# Fitting a minibinder to an APT family kinase

Our target was a bacterial kinase of the aminoglycoside phosphotransferase (APT) family.

Target sequence: MYTPAAEVDVPVDLVDRLVRSQHPDLAGPLTLVANGWDNVIYRLGTDLAVRLPRREVAVTLIVNEQRWMPVLAGYVEVALPVPVRAGVPGEGYPWPWTIAPWFEGTTVTEVPPSERAPLAPQLAAFMNQLHRPAPADAPPNPVRGVALPKRDQALRQRLPHLERREELLALWETLVDLPPWQGPPVWLHGDPHPGNLLVSGSGHGAHDGERAPGGGGGGPRNGERGASGGGRGVELAAVLDFGDLTSGDPATDLAAGWLVFDEKAREVFRAHVDADEVTWQRARGWALAMGSGLATFSADNPAMAAIGDHVLEQVLLG

The starting minibinder, 64 residues long: MSNVFTIEYKGRTLRFDPDDPHNVDGWTDEEVLDGIEALELPDETKEAKREWFRLFALKKERGI

Here is the predicted structure of the unmutated complex.
Amino acid sequence: MYTPAAEVDVPVDLVDRLVRSQHPDLAGPLTLVANGWDNVIYRLGTDLAVRLPRREVAVTLIVNEQRWMPVLAGYVEVALPVPVRAGVPGEGYPWPWTIAPWFEGTTVTEVPPSERAPLAPQLAAFMNQLHRPAPADAPPNPVRGVALPKRDQALRQRLPHLERREELLALWETLVDLPPWQGPPVWLHGDPHPGNLLVSGSGHGAHDGERAPGGGGGGPRNGERGASGGGRGVELAAVLDFGDLTSGDPATDLAAGWLVFDEKAREVFRAHVDADEVTWQRARGWALAMGSGLATFSADNPAMAAIGDHVLEQVLLG
Amino acid sequence: MSNVFTIEYKGRTLRFDPDDPHNVDGWTDEEVLDGIEALELPDETKEAKREWFRLFALKKERGI
Repeated sequence: MYTPAAEVDVPVDLVDRLVRSQHPDLAGPLTLVANGWDNVIYRLGTDLAVRLPRREVAVTLIVNEQRWMPVLAGYVEVALPVPVRAGVPGEGYPWPWTIAPWFEGTTVTEVPPSERAPLAPQLAAFMNQLHRPAPADAPPNPVRGVALPKRDQALRQRLPHLERREELLALWETLVDLPPWQGPPVWLHGDPHPGNLLVSGSGHGAHDGERAPGGGGGGPRNGERGASGGGRGVELAAVLDFGDLTSGDPATDLAAGWLVFDEKAREVFRAHVDADEVTWQRARGWALAMGSGLATFSADNPAMAAIGDHVLEQVLLG
Repeated sequence: MSNVFTIEYKGRTLRFDPDDPHNVDGWTDEEVLDGIEALELPDETKEAKREWFRLFALKKERGI
């Protein structure tokens, strides 16, 4: 699959004019960082990013982030990608755009699963804080937060191509028709895999005794604190990429128990999350559905393929 | 090469072109609603989600 064609080119001189005309107090050096599916991204100075849609379909995502990230940041203690400034059309550029914090650091993908246990209470706290009733105008999503049976067709199309497909199908059939979520739709991240979780303290020098206690790693710079209760050495510094932000069944996000953790750390995660047993069984179903997608479609992305393989192994363990 | 993909749904072939922002502009109301449903069932590819957003916006614009 090719990166879709840009509908609007976003060269550095355009971005400089936009920043200087609308947010002159933030003007500074710009460096192209990415020209991706949806957005062009420039680093602005050392601490900021400028995110500009290159396709009209991406405008909705920028608008949703601008509207809702400030609201969600009031609910959760962990740092979120809250816009610093909202940009408007100008200088011939037709869409809204964003100045956001630049996040330094590494993601959980760089932490071996066996070393992730300190994150379990911290991610649980994030889930408890996030999963409150959402308003009726929360962003819709075609596939995340929906009733689990809506994933049945996609899962059954993937299974014939997967190892252990008979075991996975047998498991799915015990989960897909479980009682649906009966509470109000809650706010959901929608995609809580290790690549969207930023950590600090995950790297080690010669030994841990050489790190200054209380000294920060590559965590967020905008004053938001990491999750409370984190263990020494590995802390959840931020939760990123709310591109699937929506409302619905909290089981969707609780699939993180299988996406992120091994069996022992998942027991800790479950013990700290406010959810009943049926919700956890739906979460296992969501993990199976997400893992089957990652295992099927991530051939060109080894980090994501590894997440898929991990999840499918974990769902069969429990 | 082409980013075009198709979904078989209710006996029709629905054609999506991520490189053409106007691909769905001329779809009938029935095609728009069918396309939304069709994109909710299969794979969670980034392309399918973006085309779902296009159709959902069109649905809201038309009041259907």

The site took in the target's N-terminal tail, a patch around Trp37, Val57 and Leu61, a loop from Pro140 to Val143, and a helix carrying Arg151 and Arg158. All structures were modelled, and every gain, loss or tie in binding was computed rather than measured.

## 1. Glu44→Asn + Arg54→Phe

We began with two charged binder residues. Glu44 formed salt bridges with target Arg144 and Arg151, and Arg54 with target Glu7. Versus the starting design, this variant was predicted to bind far worse. Asn44 found no stable partner, Phe54 lay against target Glu56 and Val57, and the binder shifted. Losing charge pairs at two separate places probably unseated it.

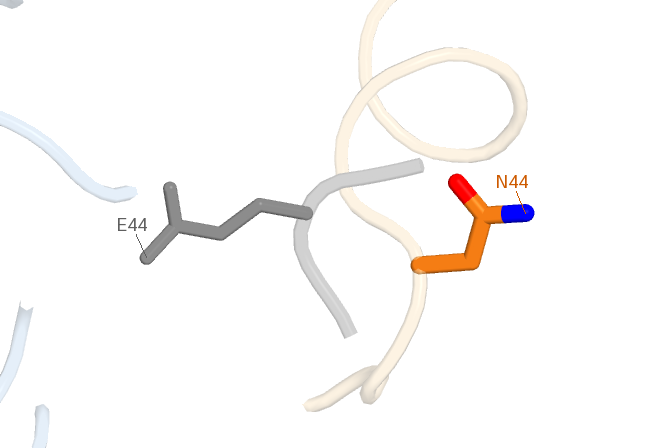
Glu44→Asn, with the old binder overlaid on the new pose, the old side chain gray and the new orange; target residues, blue elsewhere, are too distant to appear. Only one of the repeated predictions is pictured each time, with dashes for its possible hydrogen bonds; the text follows the consensus of the predictions, so the two can differ.

## 2. Phe56→Met

The binder's Phe56 rested on target Pro140. Carrying methionine there, it matched the starting design in predicted binding, and the mutation was not kept. Met56 made no lasting contact, suggesting that the ring contributed little.

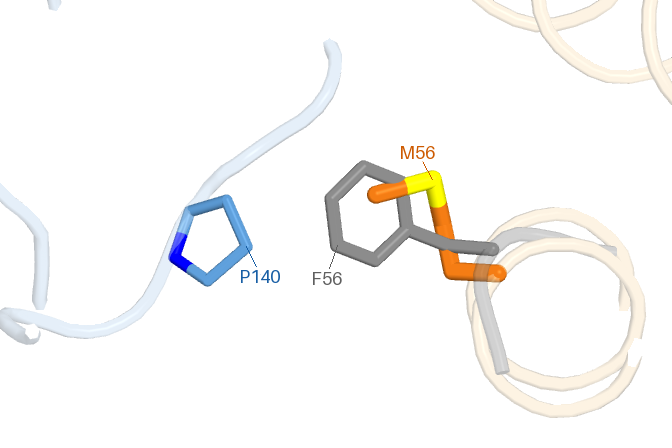
Phe56→Met beside target Pro140.

## 3. Glu44→Asp + Lys49→Tyr + Phe56→Gln

Alongside positions 44 and 56, this variant changed Lys49, which touched target Pro142 and paired with Asp244. Together, the mutations were a large setback for predicted binding. No reliable pose emerged, so we could not assign blame.

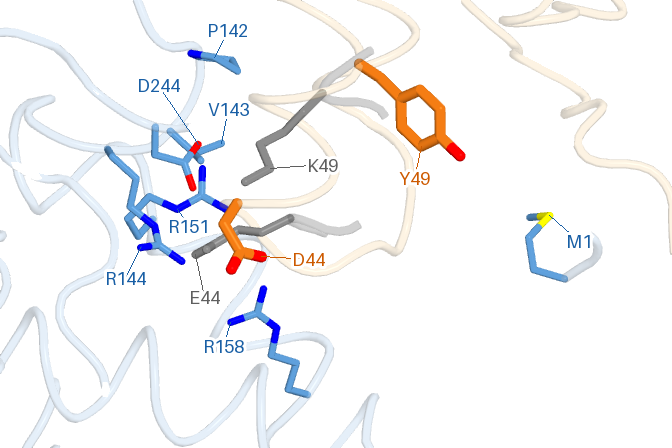
Glu44→Asp + Lys49→Tyr overlaid on the earlier pose, near target Pro142, Arg144, Arg151, Arg158 and Asp244.

## 4. Glu44→Asp

What about shortening only Glu44, the partner of target Arg144 and Arg151? Versus the start, aspartate was predicted to bind better, and this became the current lead. Asp44 kept target Val143 and Arg144 but exchanged Arg151 for Arg158. The shorter acid may have fitted this arginine cluster with less flexibility to lose.

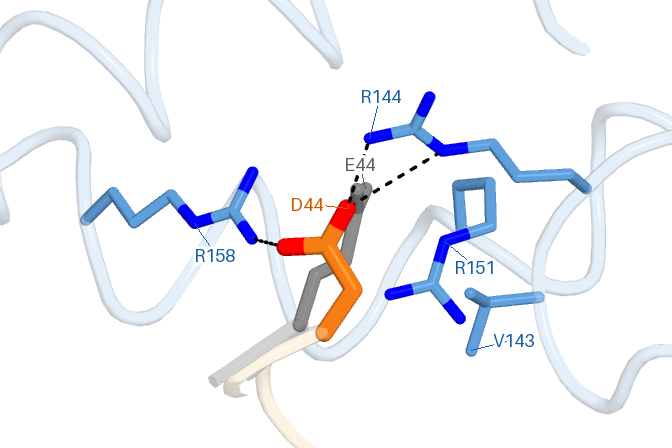
Glu44→Asp among target Val143, Arg144, Arg151 and Arg158.

## 5. Glu40→Tyr + Lys49→Met

Both original residues touched target Pro142, with Lys49 also bridging to Asp244. The doubly mutated binder fell far short of the current lead in modelled binding. Its placement was uncertain; added bulk at 40 or lost charge at 49 could have been responsible.

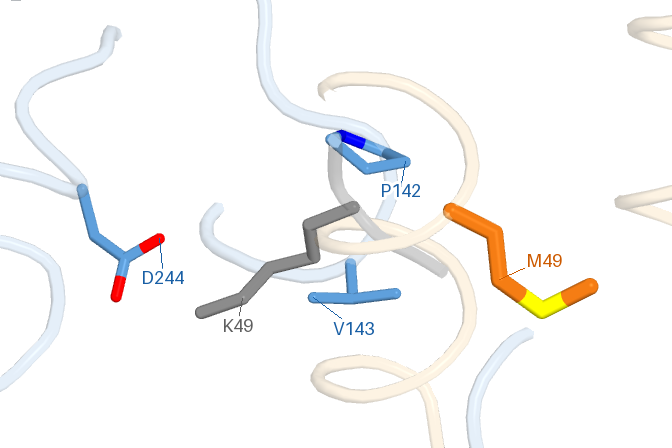
Lys49→Met overlaid on the earlier pose, near target Pro142, Val143 and Asp244.

## 6. Asn3→Leu + Pro42→Val + Lys49→Phe

Asn3 hydrogen-bonded to the backbone of target Tyr2, Pro42 grazed target Arg151, and Lys49 held target Asp244. Replacing all three was neutral for predicted binding, so the current lead stayed. Leu3 met the target's Tyr2, Pro4 and Trp37, Val42 made a backbone hydrogen bond with its Arg151, and Phe49 covered its Asn141 and Pro142. These gains perhaps offset the lost polar contacts.

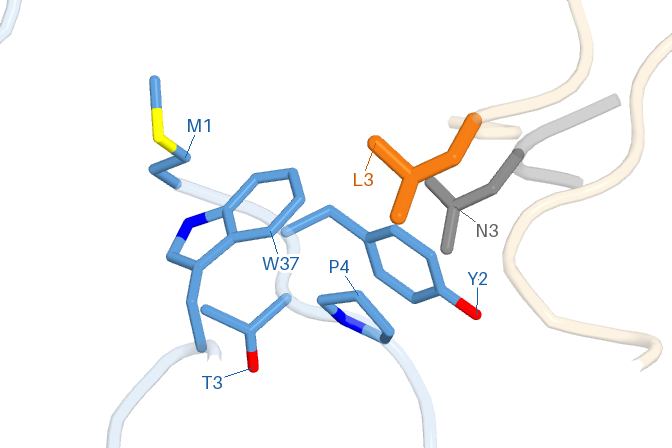
Asn3→Leu beside target Met1 through Pro4 and Trp37.

## 7. Leu41→Val

Leu41 only brushed target Arg151, Gln153 and Ala154. Versus the current lead, valine was expected to bind about equally well, and was set aside. It settled against target Gln153, while two contacts with target Met1 disappeared elsewhere, possibly an even trade.

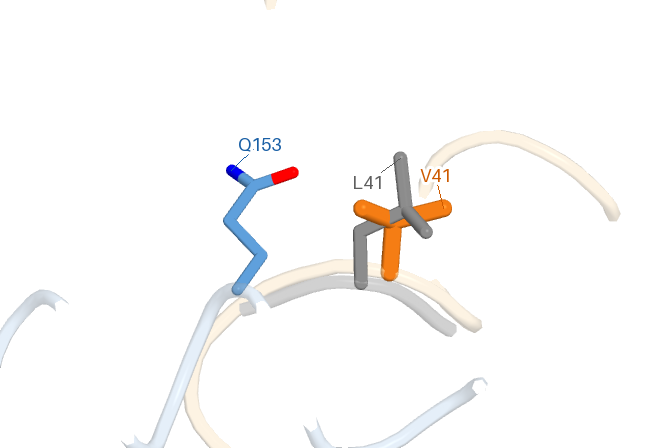
Leu41→Val beside target Gln153.

## 8. Lys49→Phe

Here Lys49, which contacted target Pro142, Val143 and Asp244, changed alone. This binder greatly underperformed the current lead in the predictions and had no dependable pose. Since variant 6 tolerated the same mutation, giving up the salt bridge apparently required help elsewhere.

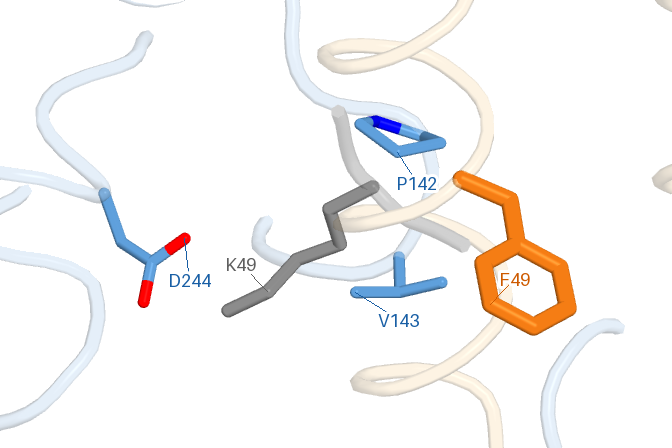
Lys49→Phe overlaid on the earlier pose, near target Pro142, Val143 and Asp244.

## 9. Glu47→Pro

Glu47, in the binder's second helix, leaned on target Met1 and Trp37. Proline was a neutral change for computed binding and was not adopted. Both contacts survived, and the position probably helped, because helices often accept proline in their first turn.

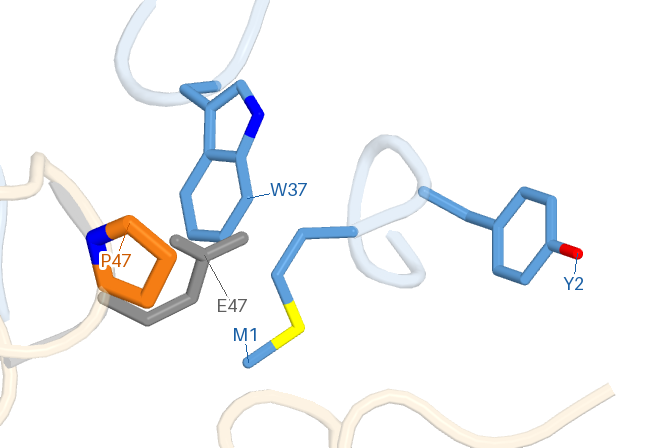
Glu47→Pro near target Met1, Tyr2 and Trp37.

## 10. Asp43→Glu + Phe53→Val

Asp43 paired with target Arg158 and touched Phe297, while the binder's Phe53 skimmed target Val57, Leu61 and Pro140. Versus the current lead, the variant was predicted to bind far worse. Glu43 lost the salt bridge, Val53 hardly reached target Thr60, and the binder moved, shedding contacts with the target's tail. Either mutation could have caused the slip.

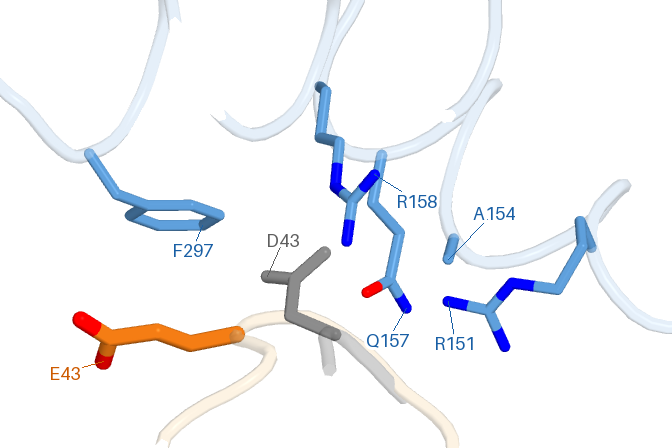
Asp43→Glu near target Arg151, Ala154, Gln157, Arg158 and Phe297.

## 11. Glu40→Trp

Glu40 touched target Pro142 and made a backbone hydrogen bond to Arg151. With tryptophan there, the binder trailed the current lead by a wide margin in predicted binding. Both interactions persisted and the ring reached target Lys150, although two packing contacts vanished elsewhere. The contacts did not explain so large a drop.

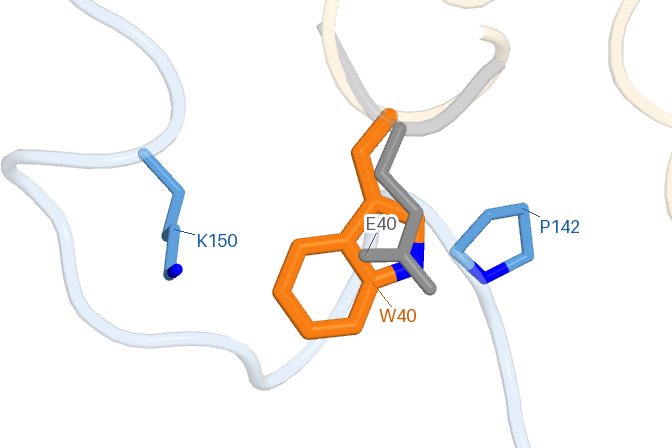
Glu40→Trp with target Pro142 and Lys150.

## 12. Val4→Thr + Pro42→Leu

Val4 had no consistent partner, and Pro42 lightly touched target Arg151 and Ala154. Introduced together, these mutations improved predicted binding, and both entered the current lead. Leu42 packed against target Gln153, and binder Arg54 regained a bridge to target Glu7 that variant 4 had lost. Thr4 stayed off the interface, making leucine the likelier contributor, though neither was tested alone.

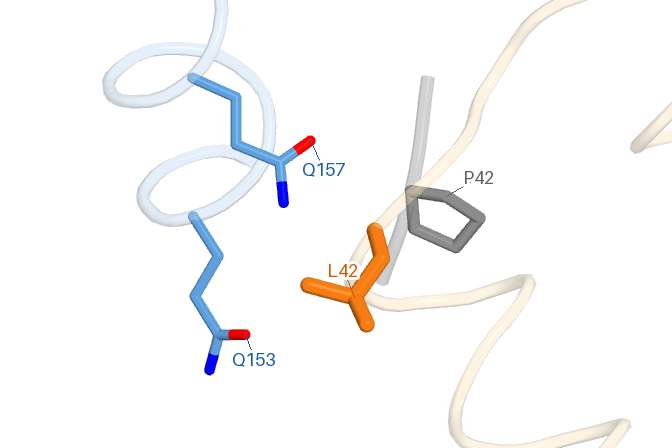
Pro42→Leu beside target Gln153 and Gln157.

## 13. Leu41→Val + Lys49→Phe + Phe53→Leu

Leu41 grazed the target's Arg151 helix, Lys49 still paired with target Asp244, and Phe53 touched target Leu61. Versus the current lead, this combination was predicted to bind better, and all three mutations were carried forward.

Val41 met target Gln153 and formed a backbone hydrogen bond with Ala154. Phe49 spanned target Leu61, Asn141 and Pro142, while Leu53 covered target Val57 and Leu61. Why did a ring that failed alone fit here? Plausibly, the smaller neighbour one helical turn away made room for a continuous hydrophobic patch.

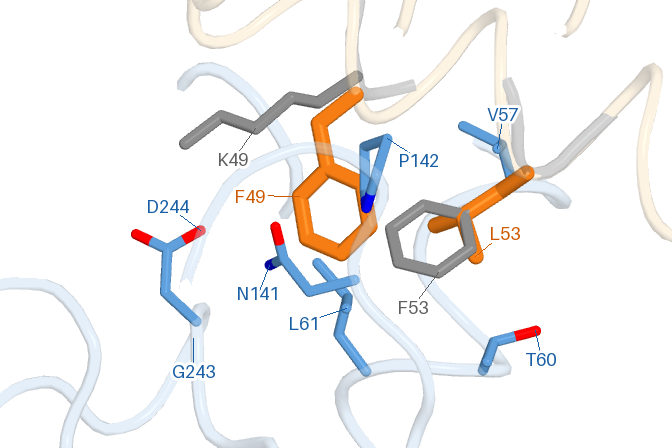
Lys49→Phe + Phe53→Leu among target Val57, Leu61, Asn141, Pro142 and Asp244.

## 14. Asn3→Gln + Phe5→Tyr + Arg54→Leu

All three original residues held the target's tail, at Tyr2, Met1 and Glu7 respectively. The mutated binder underperformed the current lead in modelled binding. Gln3 lost the backbone hydrogen bond, Tyr5 disengaged, and Leu54 kept target Val57 but could form no salt bridge. A looser hold on the tail was the likely cost.

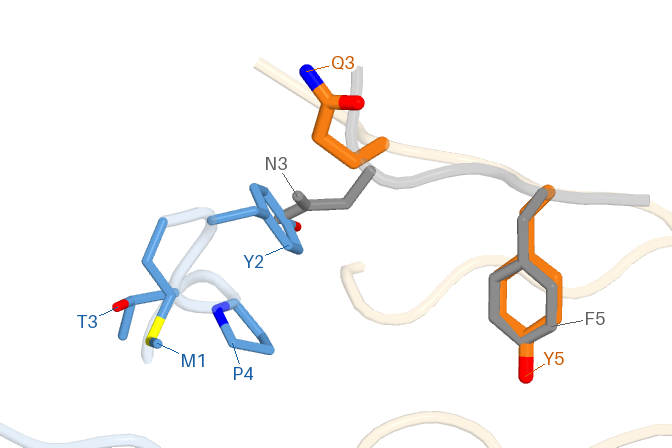
Asn3→Gln + Phe5→Tyr beside target Met1 through Pro4.

## 15. Leu53→Phe

Leu53 sat against target Val57 and Leu61. Restoring phenylalanine was a setback for predicted binding. The ring contacted target Thr60 and Leu61, while binder Phe49 left Leu61 and met target Asp244. This supported the idea that leucine at 53 let its neighbour reach the hydrophobic patch.

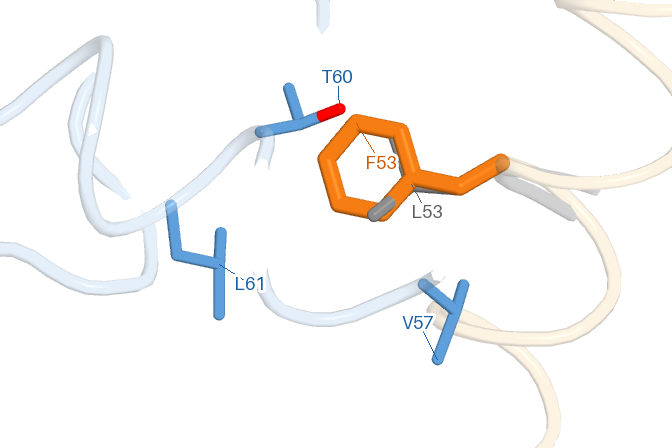
Leu53→Phe near target Val57, Thr60 and Leu61.

## 16. Asp19→Leu + Phe56→Ala

Asp19 hydrogen-bonded to the backbone of target Ala5, and Phe56 covered target Pro140. Versus the current lead, the variant was expected to bind worse. Leu19 touched target Pro4 but could not replace the hydrogen bond, Ala56 fell out of contact, and other tail contacts disappeared. Given variant 2, position 19 seemed the likelier cause.

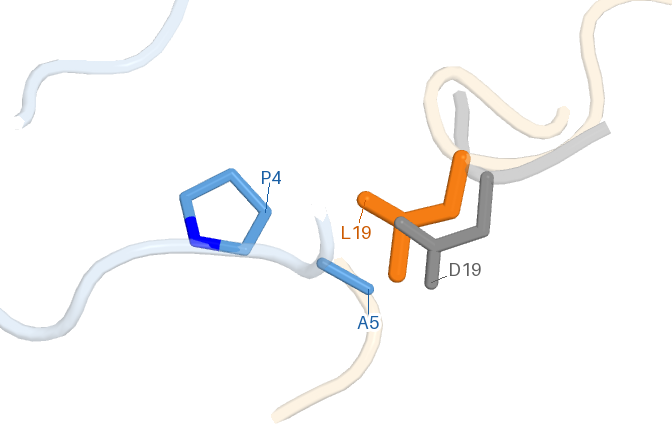
Asp19→Leu beside target Pro4 and Ala5.

## 17. Asn3→Asp + Phe49→Glu

Asn3 held target Met1 and Tyr2, and Phe49 lay across target Leu61, Asn141 and Pro142. Carrying both acids, the binder fell below the current lead in computed binding. Asp3 lost the backbone hydrogen bond. Glu49 hydrogen-bonded to target Asn141 but gave up Leu61 and sat near Asp244, where repulsion probably added to the cost.

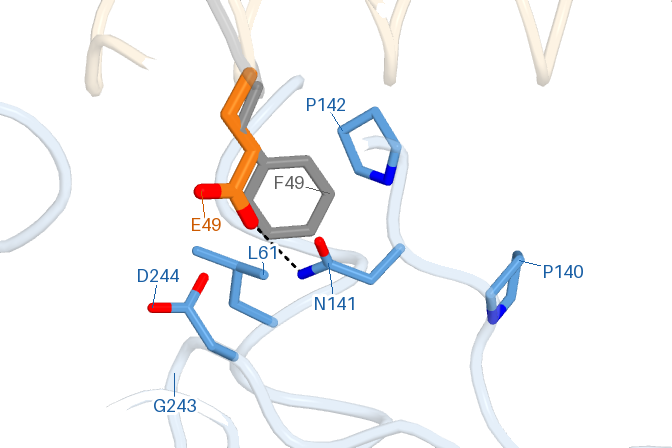
Phe49→Glu near target Leu61, Asn141, Pro142 and Asp244.

## What this target wants from a binder

The best design was variant 13, predicted to bind far better than the start. It carried Val4→Thr + Leu41→Val + Pro42→Leu + Glu44→Asp + Lys49→Phe + Phe53→Leu.

Final sequence: MSNTFTIEYKGRTLRFDPDDPHNVDGWTDEEVLDGIEALEVLDDTKEAFREWLRLFALKKERGI

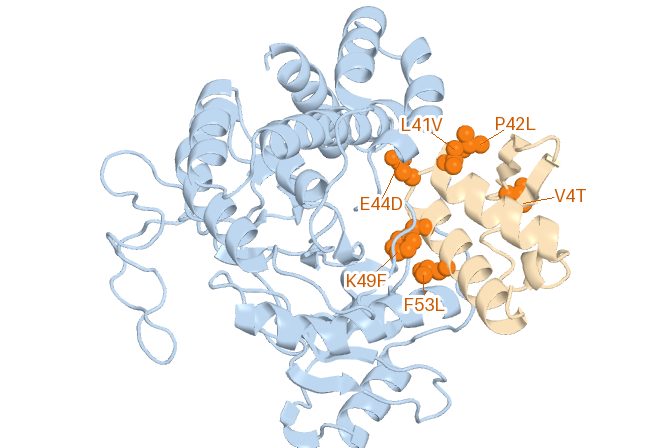
The final complex, with the target pale blue, the binder pale orange and the mutated side chains as orange spheres.

The predictions favored a hydrophobic face on the binder's second helix, with Phe49, Trp52 and Leu53 spanning target Val57, Leu61 and the Pro140 loop. Phenylalanine at 49 depended on its context and did best beside leucine at 53. Positions 47 and 56 each tolerated a substitution.

Around that face, the preferred design matched charges: a short acid at 44 for the target's arginines, and arginines at 50 and 54 for target Asp38 and Glu7. Aliphatic residues at 41 and 42 met target Gln153, while binder Asn3 and Asp19 hydrogen-bonded to the backbone of the target's tail.

The predictions argued against a bulky aromatic at 40 and against swapping Lys49 for a ring without supporting changes. Less certainly, since those mutations came in groups, they also disfavored an acid facing target Asp244 and the loss of polar links to the tail.